# Mutations in a nanobody directed at a lipoate--protein ligase

The target was lipoate--protein ligase from Candidatus Bathyarchaeota archaeon.

Target sequence: MERSADYKASGGKLVRIRLTEEAGHIRSVRITGDFFLIPEESVGKLEKMLEDTPLREQEIRLLVNRFYSATQAQGAGVTPDDFVKALLATREV

Starting nanobody, numbered sequentially along the chain: QVQLVESGGGLVQAGGSLRLSCGASGTRVSDYRTGWYRQASGKQRELVASIFPDGRTQYADSVKGRFTISRDNAKNTVYLQMNSLKPEDTAVYYCKASDLSGRDGPDYWGQGTQVTVSS

Structure prediction before any mutation:
């Protein structure tokens, strides 16, 4: 099942999610938008980490927080909570 | 070249225990997210448990409290301890190692080991 969301982060930036879900789990995901992450390639690491994760708030929040801890990523115009909310917004029809 | 070899599958009665092993060669297993997946006949493959390079774990709701994933870096091996087995746990169990370096990080799969739980 394909799911998507365009989410406006609290800092005003767009976070665009396009994912495929299978049996309640993320099979693949792309995260784009006009936010900045440093290092820039960090978005791809987050995308890879999200594969096979249940599309549920607790699981997504833990994984996003761990992504920031593991990579030391810094976001401009976007927070960890913004990514969590953007991913969860894909569940809405 | 990365290779994964599963072992430890077999026939067990309900309520019993098994320990699966996933031995890795060609890399250090601690550099990957390593997970156990299972596929019952006629069903889609599902994640059972995974362990990240930093040691954090994930579990499917259906196995929480019964299964434990662990890693022994000296033996370059990931384990799945399966307790309180139920007939619904019957499946082929696969080991998968995922390179988390970027969106195009490769995935590696083992050949699978059969677990059969009789009632």
């Amino acid at each position: 099942m394909e799911r998507s969301a365009d989410y406006k982060a609290s800092g005003g930036k767009l976070v665009r999610i396009r994912l495929t879900e299978e049996a309640g789990h993320i099979r693949s995901v792309r995260i784009t938008g006009d936010f900045f992450l440093i290092p820039e390639e960090s978005v791809g690491k987050l995308e890879k980490m999200l594969e096979d994760t249940p599309l549920r708030e607790q699981e997504i929040r833990l994984l996003v927080n761990r992504f920031y801890s593991a990579t030391q990523a810094q976001g401009a115009g976007v927070t960890p909570d913004d990514f969590v909310k953007a991913l969860l917004a894909t569940r809405e029809v | 070249q990365v290779q994964l070899v599963e072992s430890g599958g077999g026939l067990v009665q309900a309520g019993g225990s098994l320990r699966l092993s996933c031995g890795a060669s060609g890399t250090r297993v601690s550099d990957y997210r390593t997970g156990w997946y299972r596929q019952a006949s006629g069903k889609q493959r599902e994640l059972v448990a995974s362990i990240f390079p930093d040691g954090r774990t994930q579990y499917a709701d259906s196995v929480k409290g019964r299964f434990t994933i662990s890693r022994d870096n000296a033996k370059n091996t990931v384990y799945l301890q399966m307790n309180s087995l139920k007939p619904e746990d019957t499946a082929v169990y696969y080991c998968k190692a995922s390179d988390l370096s970027g969106r195009d990080g490769p995935d590696y799969w083992g050949q699978g080991t059969q677990v059969t739980v009789s009632s």

All structures and effects on binding described here were computed, not measured.

(1) Tryptophan in place of Gln58 and glutamate in place of Leu100 gave a variant that ranked far worse than the starting nanobody, which remained the template. Gln58, in CDR2, had only grazed the target, whereas Leu100, in CDR3, had rested against target Lys48 and Met49. The variant could not be placed reliably. Glutamate may have been a poor match for the hydrocarbon parts of those side chains, though the bulky tryptophan could also have interfered.

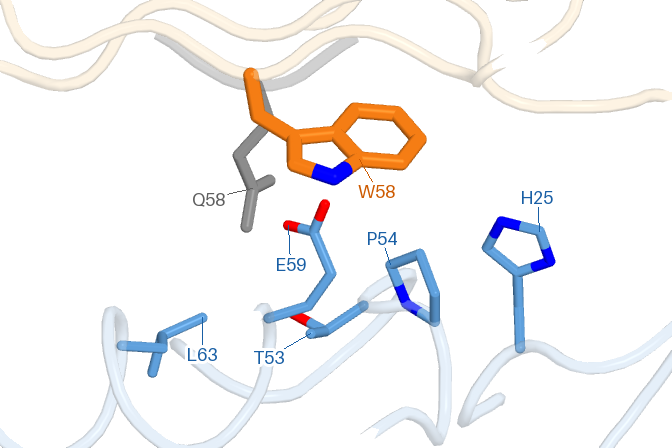
Tryptophan in place of Gln58, overlaid on the template's pose near target Thr53, Pro54 and Glu59, with the old side chain gray, the new one orange and target residues blue. Throughout, dashed lines are the polar contacts of just the one model drawn; the text goes by what most predictions agree on, which may be fewer bonds.

(2) With asparagine in place of Lys96 and histidine in place of Arg103, predicted affinity was much lower. Both CDR3 residues had formed salt bridges, Lys96 with target Asp52 and Arg103 with target Glu47. No dependable pose emerged, but shorter, largely uncharged side chains would be unlikely to preserve those pairings.

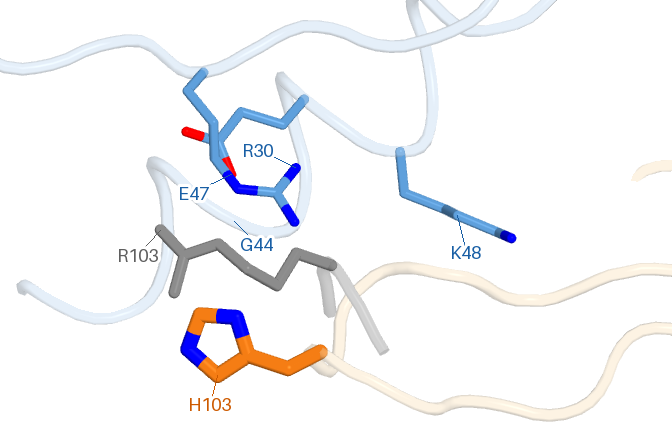
Histidine in place of Arg103, overlaid on the template's pose near target Arg30, Gly44, Glu47 and Lys48.

(3) A variant with tryptophan in place of Asp54 and asparagine in place of Gly102 ranked better and became the template. In CDR2, position 54 exchanged a salt bridge with target Arg66 for packing against the helical residues Met49, Leu63 and Arg66. Binder Phe52 also settled against target Leu63, while binder Arg56 lost its contact with the like-charged target Arg66. Position 102, in CDR3, stayed at the margin of the interface. A broad ring covering nonpolar surface was the likelier source of the gain, although the mutations were not tested separately.

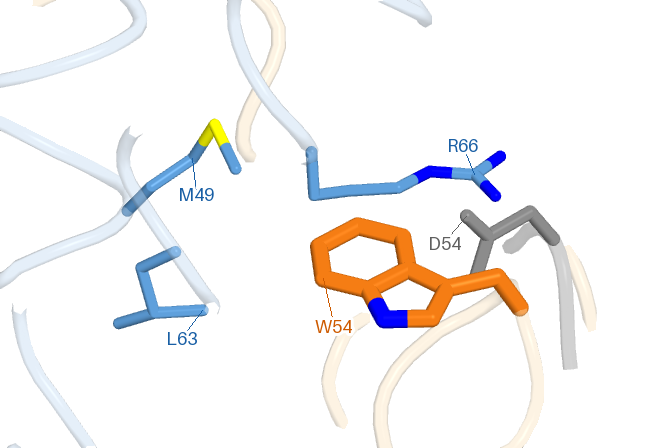
Tryptophan in place of Asp54, with target Met49, Leu63 and Arg66.

(4) Tyrosine in place of Arg33, together with asparagine in place of Leu100, lowered predicted affinity sharply. Arg33, in CDR1, had hydrogen-bonded to the backbone of target Glu51 and Asp52. Leu100 had supplemented its packing with a backbone hydrogen bond to target Lys45. The complex could not be modelled with confidence; plausibly, tyrosine could not imitate arginine's hydrogen bonding, or asparagine was too polar to lie against target Met49.

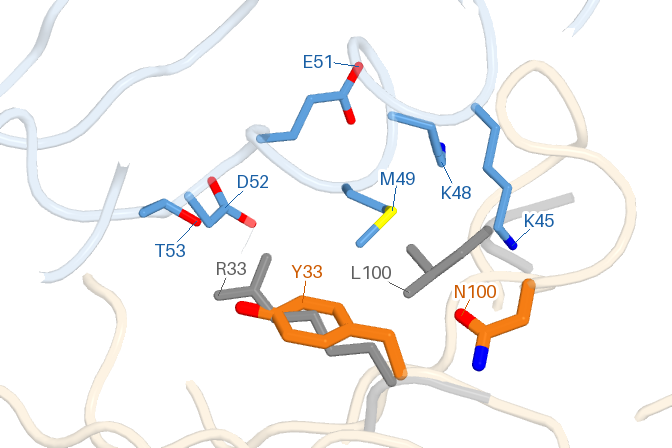
Asparagine in place of Leu100 and tyrosine in place of Arg33, overlaid on the template's pose near target Lys48, Met49, Glu51 and Asp52.

(5) Glutamine in place of Trp54 and tyrosine in place of Arg103 ranked far worse, leaving the binding mode uncertain. Glutamine lacked the flat surface that had covered target Met49, Leu63 and Arg66, and tyrosine had no charge to offer target Glu47. Either loss might have sufficed.

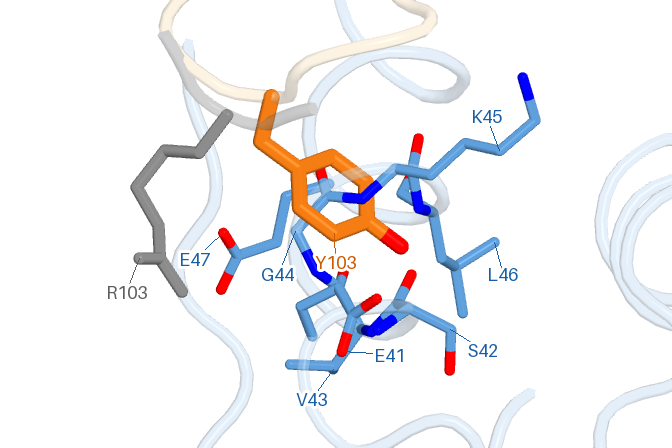
Tyrosine in place of Arg103, overlaid on the template's pose beside target Glu41 through Glu47.

(6) Predicted affinity was much lower with leucine in place of Trp54 and lysine in place of Arg103. Although these mutations conserved hydrophobicity and charge respectively, no reliable pose resulted. Shape therefore seemed to matter at one site at least: leucine may have been too small to span target Met49, Leu63 and Arg66, or lysine may not have matched arginine's fit against target Gly44 and Glu47.

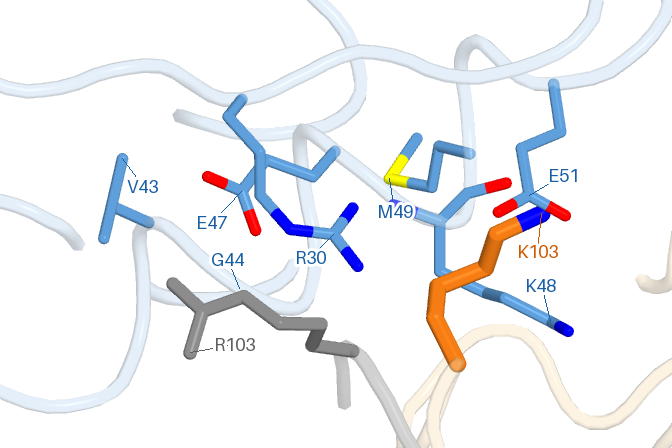
Lysine in place of Arg103, overlaid on the template's pose near target Arg30, Gly44 and Glu47.

(7) The variant carrying histidine in place of Arg33 and asparagine in place of Trp54 ranked far worse and had no well-defined position on the target. Histidine probably lacked the reach to bond with the backbone of target Glu51 and Asp52, while asparagine offered little nonpolar surface to target Met49 and Leu63.

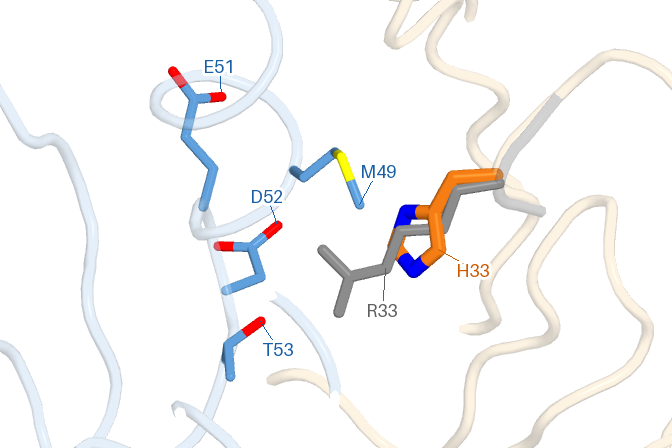
Histidine in place of Arg33, overlaid on the template's pose near target Met49, Glu51, Asp52 and Thr53.

(8) Tyrosine in place of Asp99 and tryptophan in place of Ser101 gave a much lower predicted affinity. Within CDR3, position 99 merely brushed target Lys48 before and after. Ser101 had scarcely met target Lys45, whereas the tryptophan lay against target Met49 and Ala70. However, the hydrogen bond between the backbones of binder Arg103 and target Gly44 disappeared. The added bulk may have shifted the loop at a cost that the new packing could not repay.

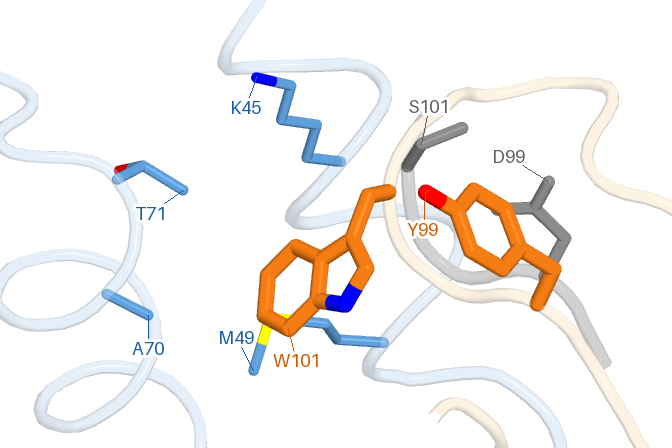
Tryptophan in place of Ser101 and tyrosine in place of Asp99, with target Lys45, Met49, Ala70 and Thr71.

(9) With isoleucine in place of Phe52 and tyrosine in place of Asp99, the nanobody ranked far worse and lacked a trustworthy pose. Phe52, in CDR2, had leaned on target Leu63, a contact that a shorter, branched side chain might not keep. Tyrosine at 99 was shared with the preceding variant, but the faint contact between Asp99 and target Lys48 gave no clear reason for it to do harm.

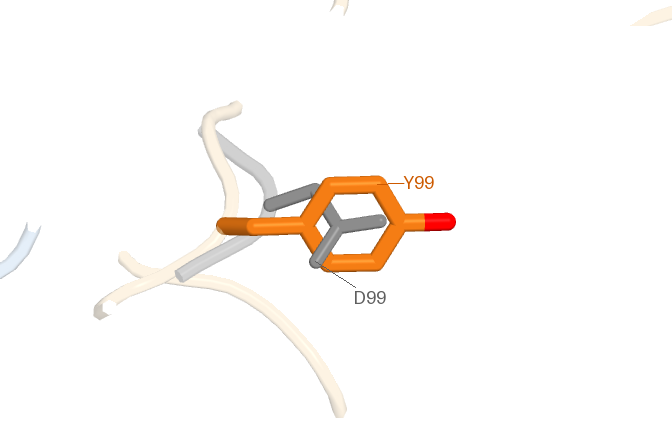
Tyrosine in place of Asp99, overlaid on the template's pose, with no target residue near enough to draw.

(10) Aspartate in place of Trp54, paired with asparagine in place of Ser101, greatly lowered predicted affinity. The restored aspartate made no lasting contact, recovering neither its original salt bridge nor the ring's packing, and position 101 remained peripheral. Binder Arg56 lost a salt bridge to target Glu59, and binder Arg103 and Gly105 lost backbone hydrogen bonds to target Gly44 and Lys48. New contacts from binder Gln44, Leu47 and Phe52 did not compensate. Such scattered changes suggested that Trp54 had helped to seat the whole nanobody.

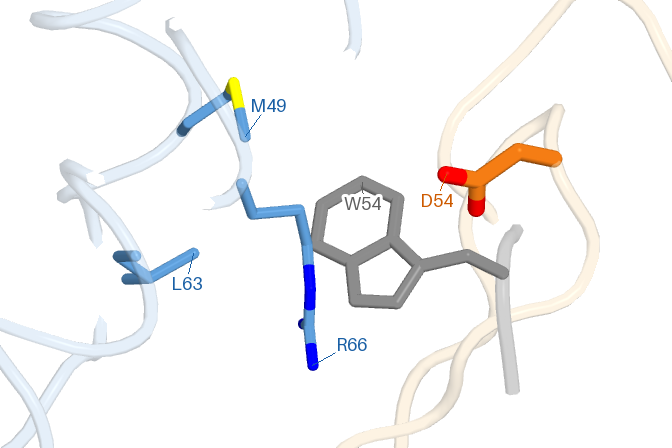
Aspartate in place of Trp54, with target Met49, Leu63 and Arg66.

(11) Tyrosine in place of Arg103 and glycine in place of Asp107 produced a variant that ranked far worse. These CDR3 residues had complemented adjacent charges on a target helix, Arg103 pairing with Glu47 and Asp107 with Lys48. Removing Asp107 should also have relieved repulsion from target Glu51, but any such benefit was apparently outweighed, and no convincing complex was obtained.

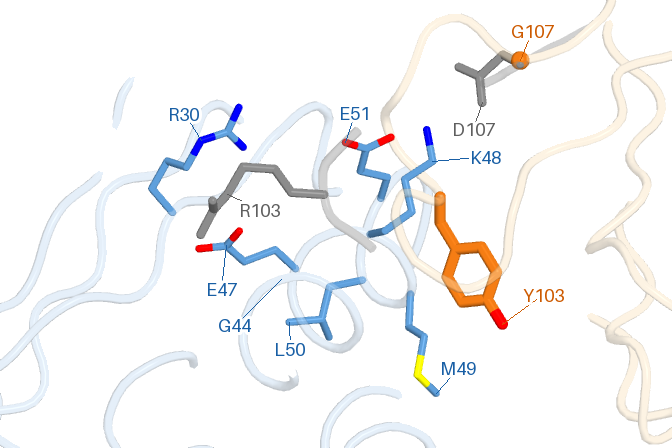
Tyrosine in place of Arg103 and glycine in place of Asp107, overlaid on the template's pose near target Glu47, Lys48 and Glu51.

(12) For alanine in place of Leu100 with aspartate in place of Ser101, predicted affinity was far lower and the pose unresolved. Alanine removed most of the side chain that had lain against target Lys48 and Met49. An aspartate at 101 might have attracted the nearby target Lys45, but it did not rescue the variant.

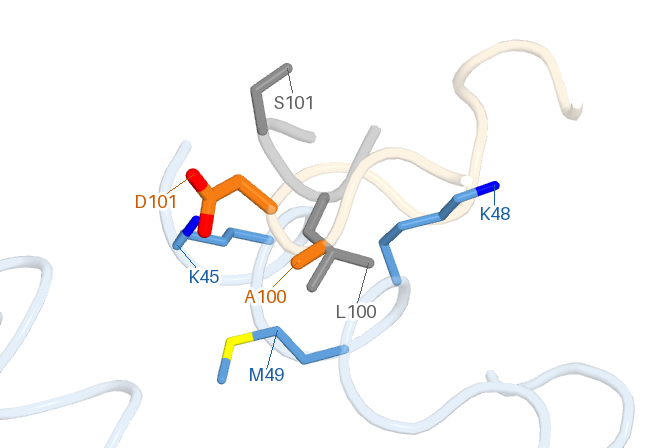
Alanine in place of Leu100 and aspartate in place of Ser101, overlaid on the template's pose near target Lys45, Lys48 and Met49.

(13) Leucine in place of Gln58 and asparagine in place of Asp104 ranked better, and both mutations passed into the template. Gln58 had been hydrogen-bonded to target Glu59; leucine instead nestled against target Thr53, Pro54 and Glu59. The threonine methyl group, proline ring and glutamate methylenes plausibly suited a compact aliphatic partner. Position 104, in CDR3, had no persistent target contact in either form, although removing its charge could have helped indirectly.

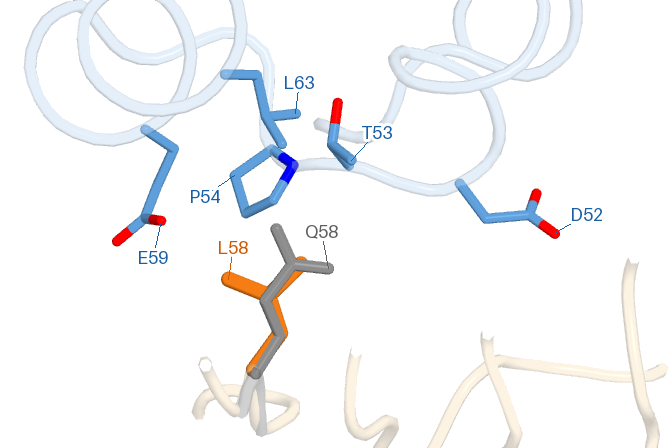
Leucine in place of Gln58, with target Thr53, Pro54 and Glu59.

(14) The combination of alanine in place of Leu100 and tyrosine in place of Arg103 ranked far worse than the new template. Leu100 had supplied packing against target Lys48 and Met49, and Arg103 a salt bridge to target Glu47. Changing both probably loosened the hold of CDR3 on this helix, though the model was too uncertain to show how.

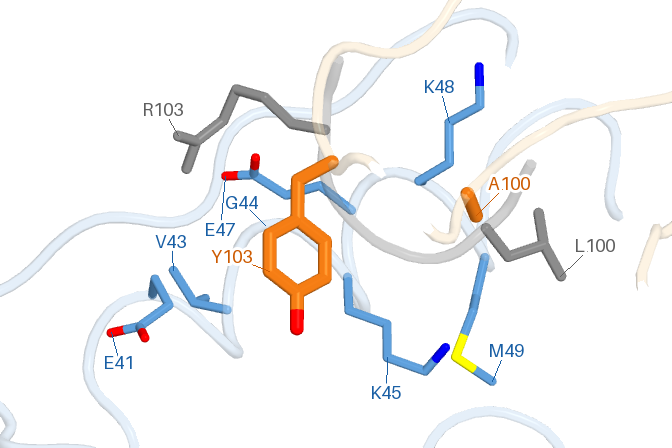
Tyrosine in place of Arg103 and alanine in place of Leu100, overlaid on the template's pose near target Gly44, Glu47, Lys48 and Met49.

(15) Serine in place of Leu58 and alanine in place of Leu100 left predicted affinity much lower, with no secure placement on the target. The leucines had covered separate target patches, one around Pro54 and the other around Met49. Small side chains presumably left these exposed, but since alanine at 100 had already appeared in poorly ranked variants, the cost of the serine was unclear.

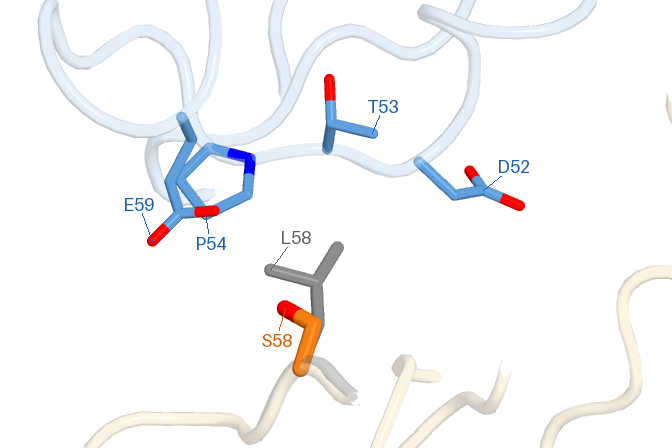
Serine in place of Leu58, overlaid on the template's pose near target Thr53, Pro54 and Glu59.

(16) A variant with aspartate in place of Trp54 and glutamine in place of Leu58 ranked far worse. Both restored residues only skimmed the target. Binder Phe52 parted from target Leu63, binder Arg33 lost its hold on target Asp52, and binder Arg56 again approached the like-charged target Arg66. Because Asn102 and Asn104 were retained, the result supported the view that positions 54 and 58, taken together, carried much of the earlier gains.

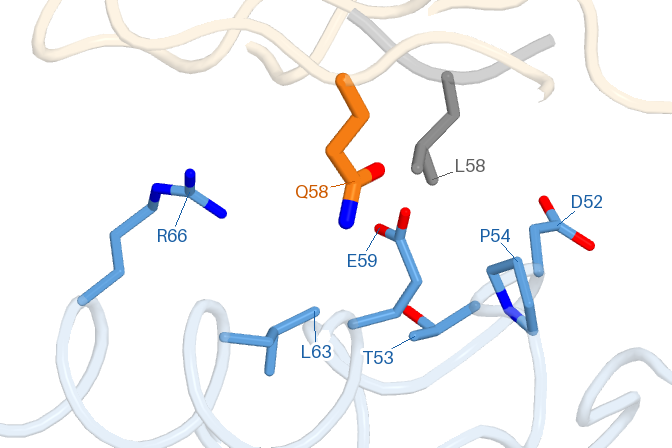
Glutamine in place of Leu58, with target Thr53, Glu59, Leu63 and Arg66.

(17) With tyrosine in place of Leu58 and phenylalanine in place of Asn102, predicted affinity fell steeply. Tyrosine kept the packing against target Pro54 and Glu59 but not Thr53, and phenylalanine made only glancing contact. Binder Arg33 gave up target Asp52 for the backbone of Lys48 and Met49, binder Leu47 met target His25, and Trp54 lost target Leu63. One or both rings may have pushed the nanobody into a less favorable register.

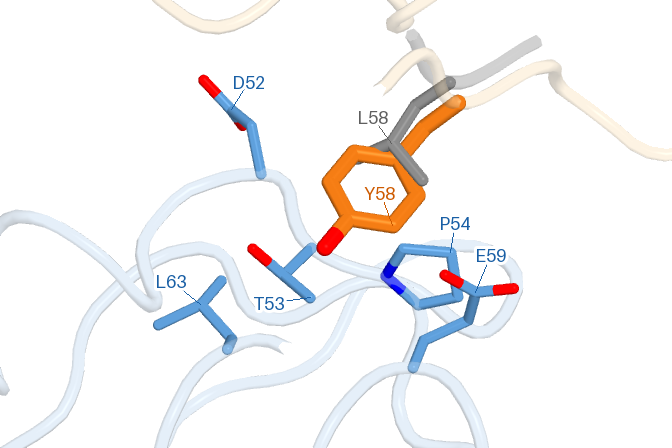
Tyrosine in place of Leu58, with target Thr53, Pro54, Glu59 and Leu63.

(18) Aspartate in place of Trp54 and threonine in place of Arg103 ranked far worse and yielded no credible pose. The ring that had covered target Met49, Leu63 and Arg66 was gone, and short, neutral threonine could not form a salt bridge with target Glu47. The effects of the two losses could not be separated.

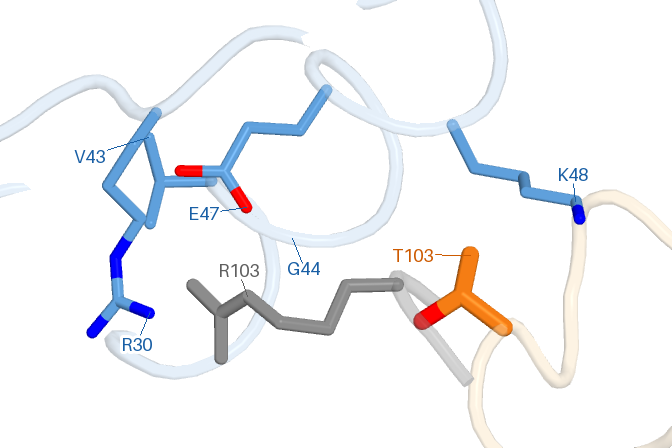
Threonine in place of Arg103, overlaid on the template's pose near target Arg30, Gly44 and Glu47.

(19) Asparagine in place of Arg33 with glutamate in place of Trp54 gave a far lower predicted affinity and an indeterminate complex. Asparagine was probably too short to reproduce the hydrogen bonds to the backbone of target Glu51 and Asp52. Glutamate could in principle have paired with target Arg66, but would have been a poor cover for Met49 and Leu63 beside it.

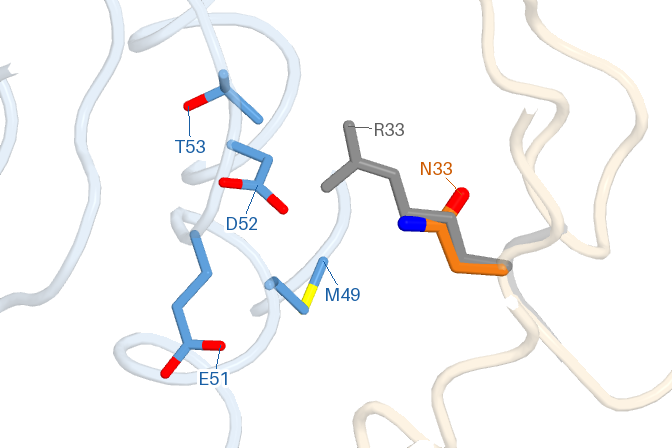
Asparagine in place of Arg33, overlaid on the template's pose near target Met49, Glu51, Asp52 and Thr53.

The best design overall was variant 13, which differed from the starting nanobody in carrying Trp54, Leu58, Asn102 and Asn104. It ranked far better than the start, and its interface was predicted with confidence.

Final sequence: QVQLVESGGGLVQAGGSLRLSCGASGTRVSDYRTGWYRQASGKQRELVASIFPWGRTLYADSVKGRFTISRDNAKNTVYLQMNSLKPEDTAVYYCKASDLSNRNGPDYWGQGTQVTVSS

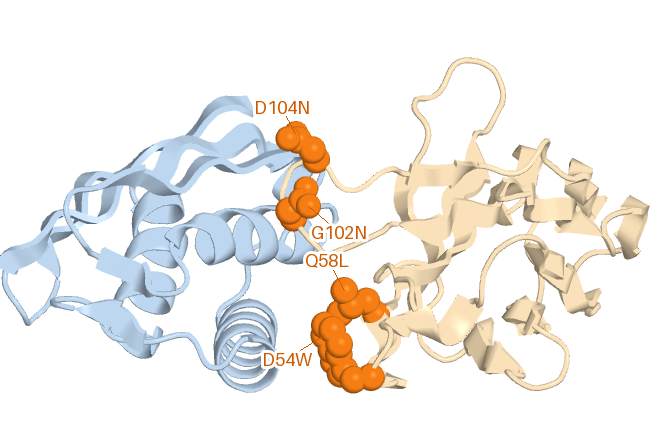
The whole final complex, with the target pale blue, the binder pale orange and side chains that differ from the start as orange spheres.

Against this target, the predictions favored a CDR2 with well-fitted nonpolar side chains: a broad tryptophan at 54 over target Met49, Leu63 and Arg66, phenylalanine at 52 beside target Leu63, and a medium-sized leucine at 58 against target Thr53, Pro54 and Glu59. In CDR3 they favored keeping leucine at 100 against target Lys48 and Met49.

Around this packing, the preferred designs kept complementary polar groups. Binder Arg33 bonded to the backbone of target Glu51 and Asp52, and binder Tyr37 and Lys96 also engaged Asp52. Binder Arg103 and Asp107 paired with target Glu47 and Lys48. In the best design, binder Arg56 also paired with target Glu59, and binder Asp61 with the target's own Arg56.

The predictions disfavored small or polar replacements at 54, 58 and 100, and every replacement tried for Arg33 or Arg103, even lysine for the latter. Variants with aromatic residues at 58, 99, 101 or 102 also fared poorly, and new contacts did not make up for lost backbone hydrogen bonds between CDR3 and the target helix. Since the mutations always came in pairs, each preference at a single position remained an inference.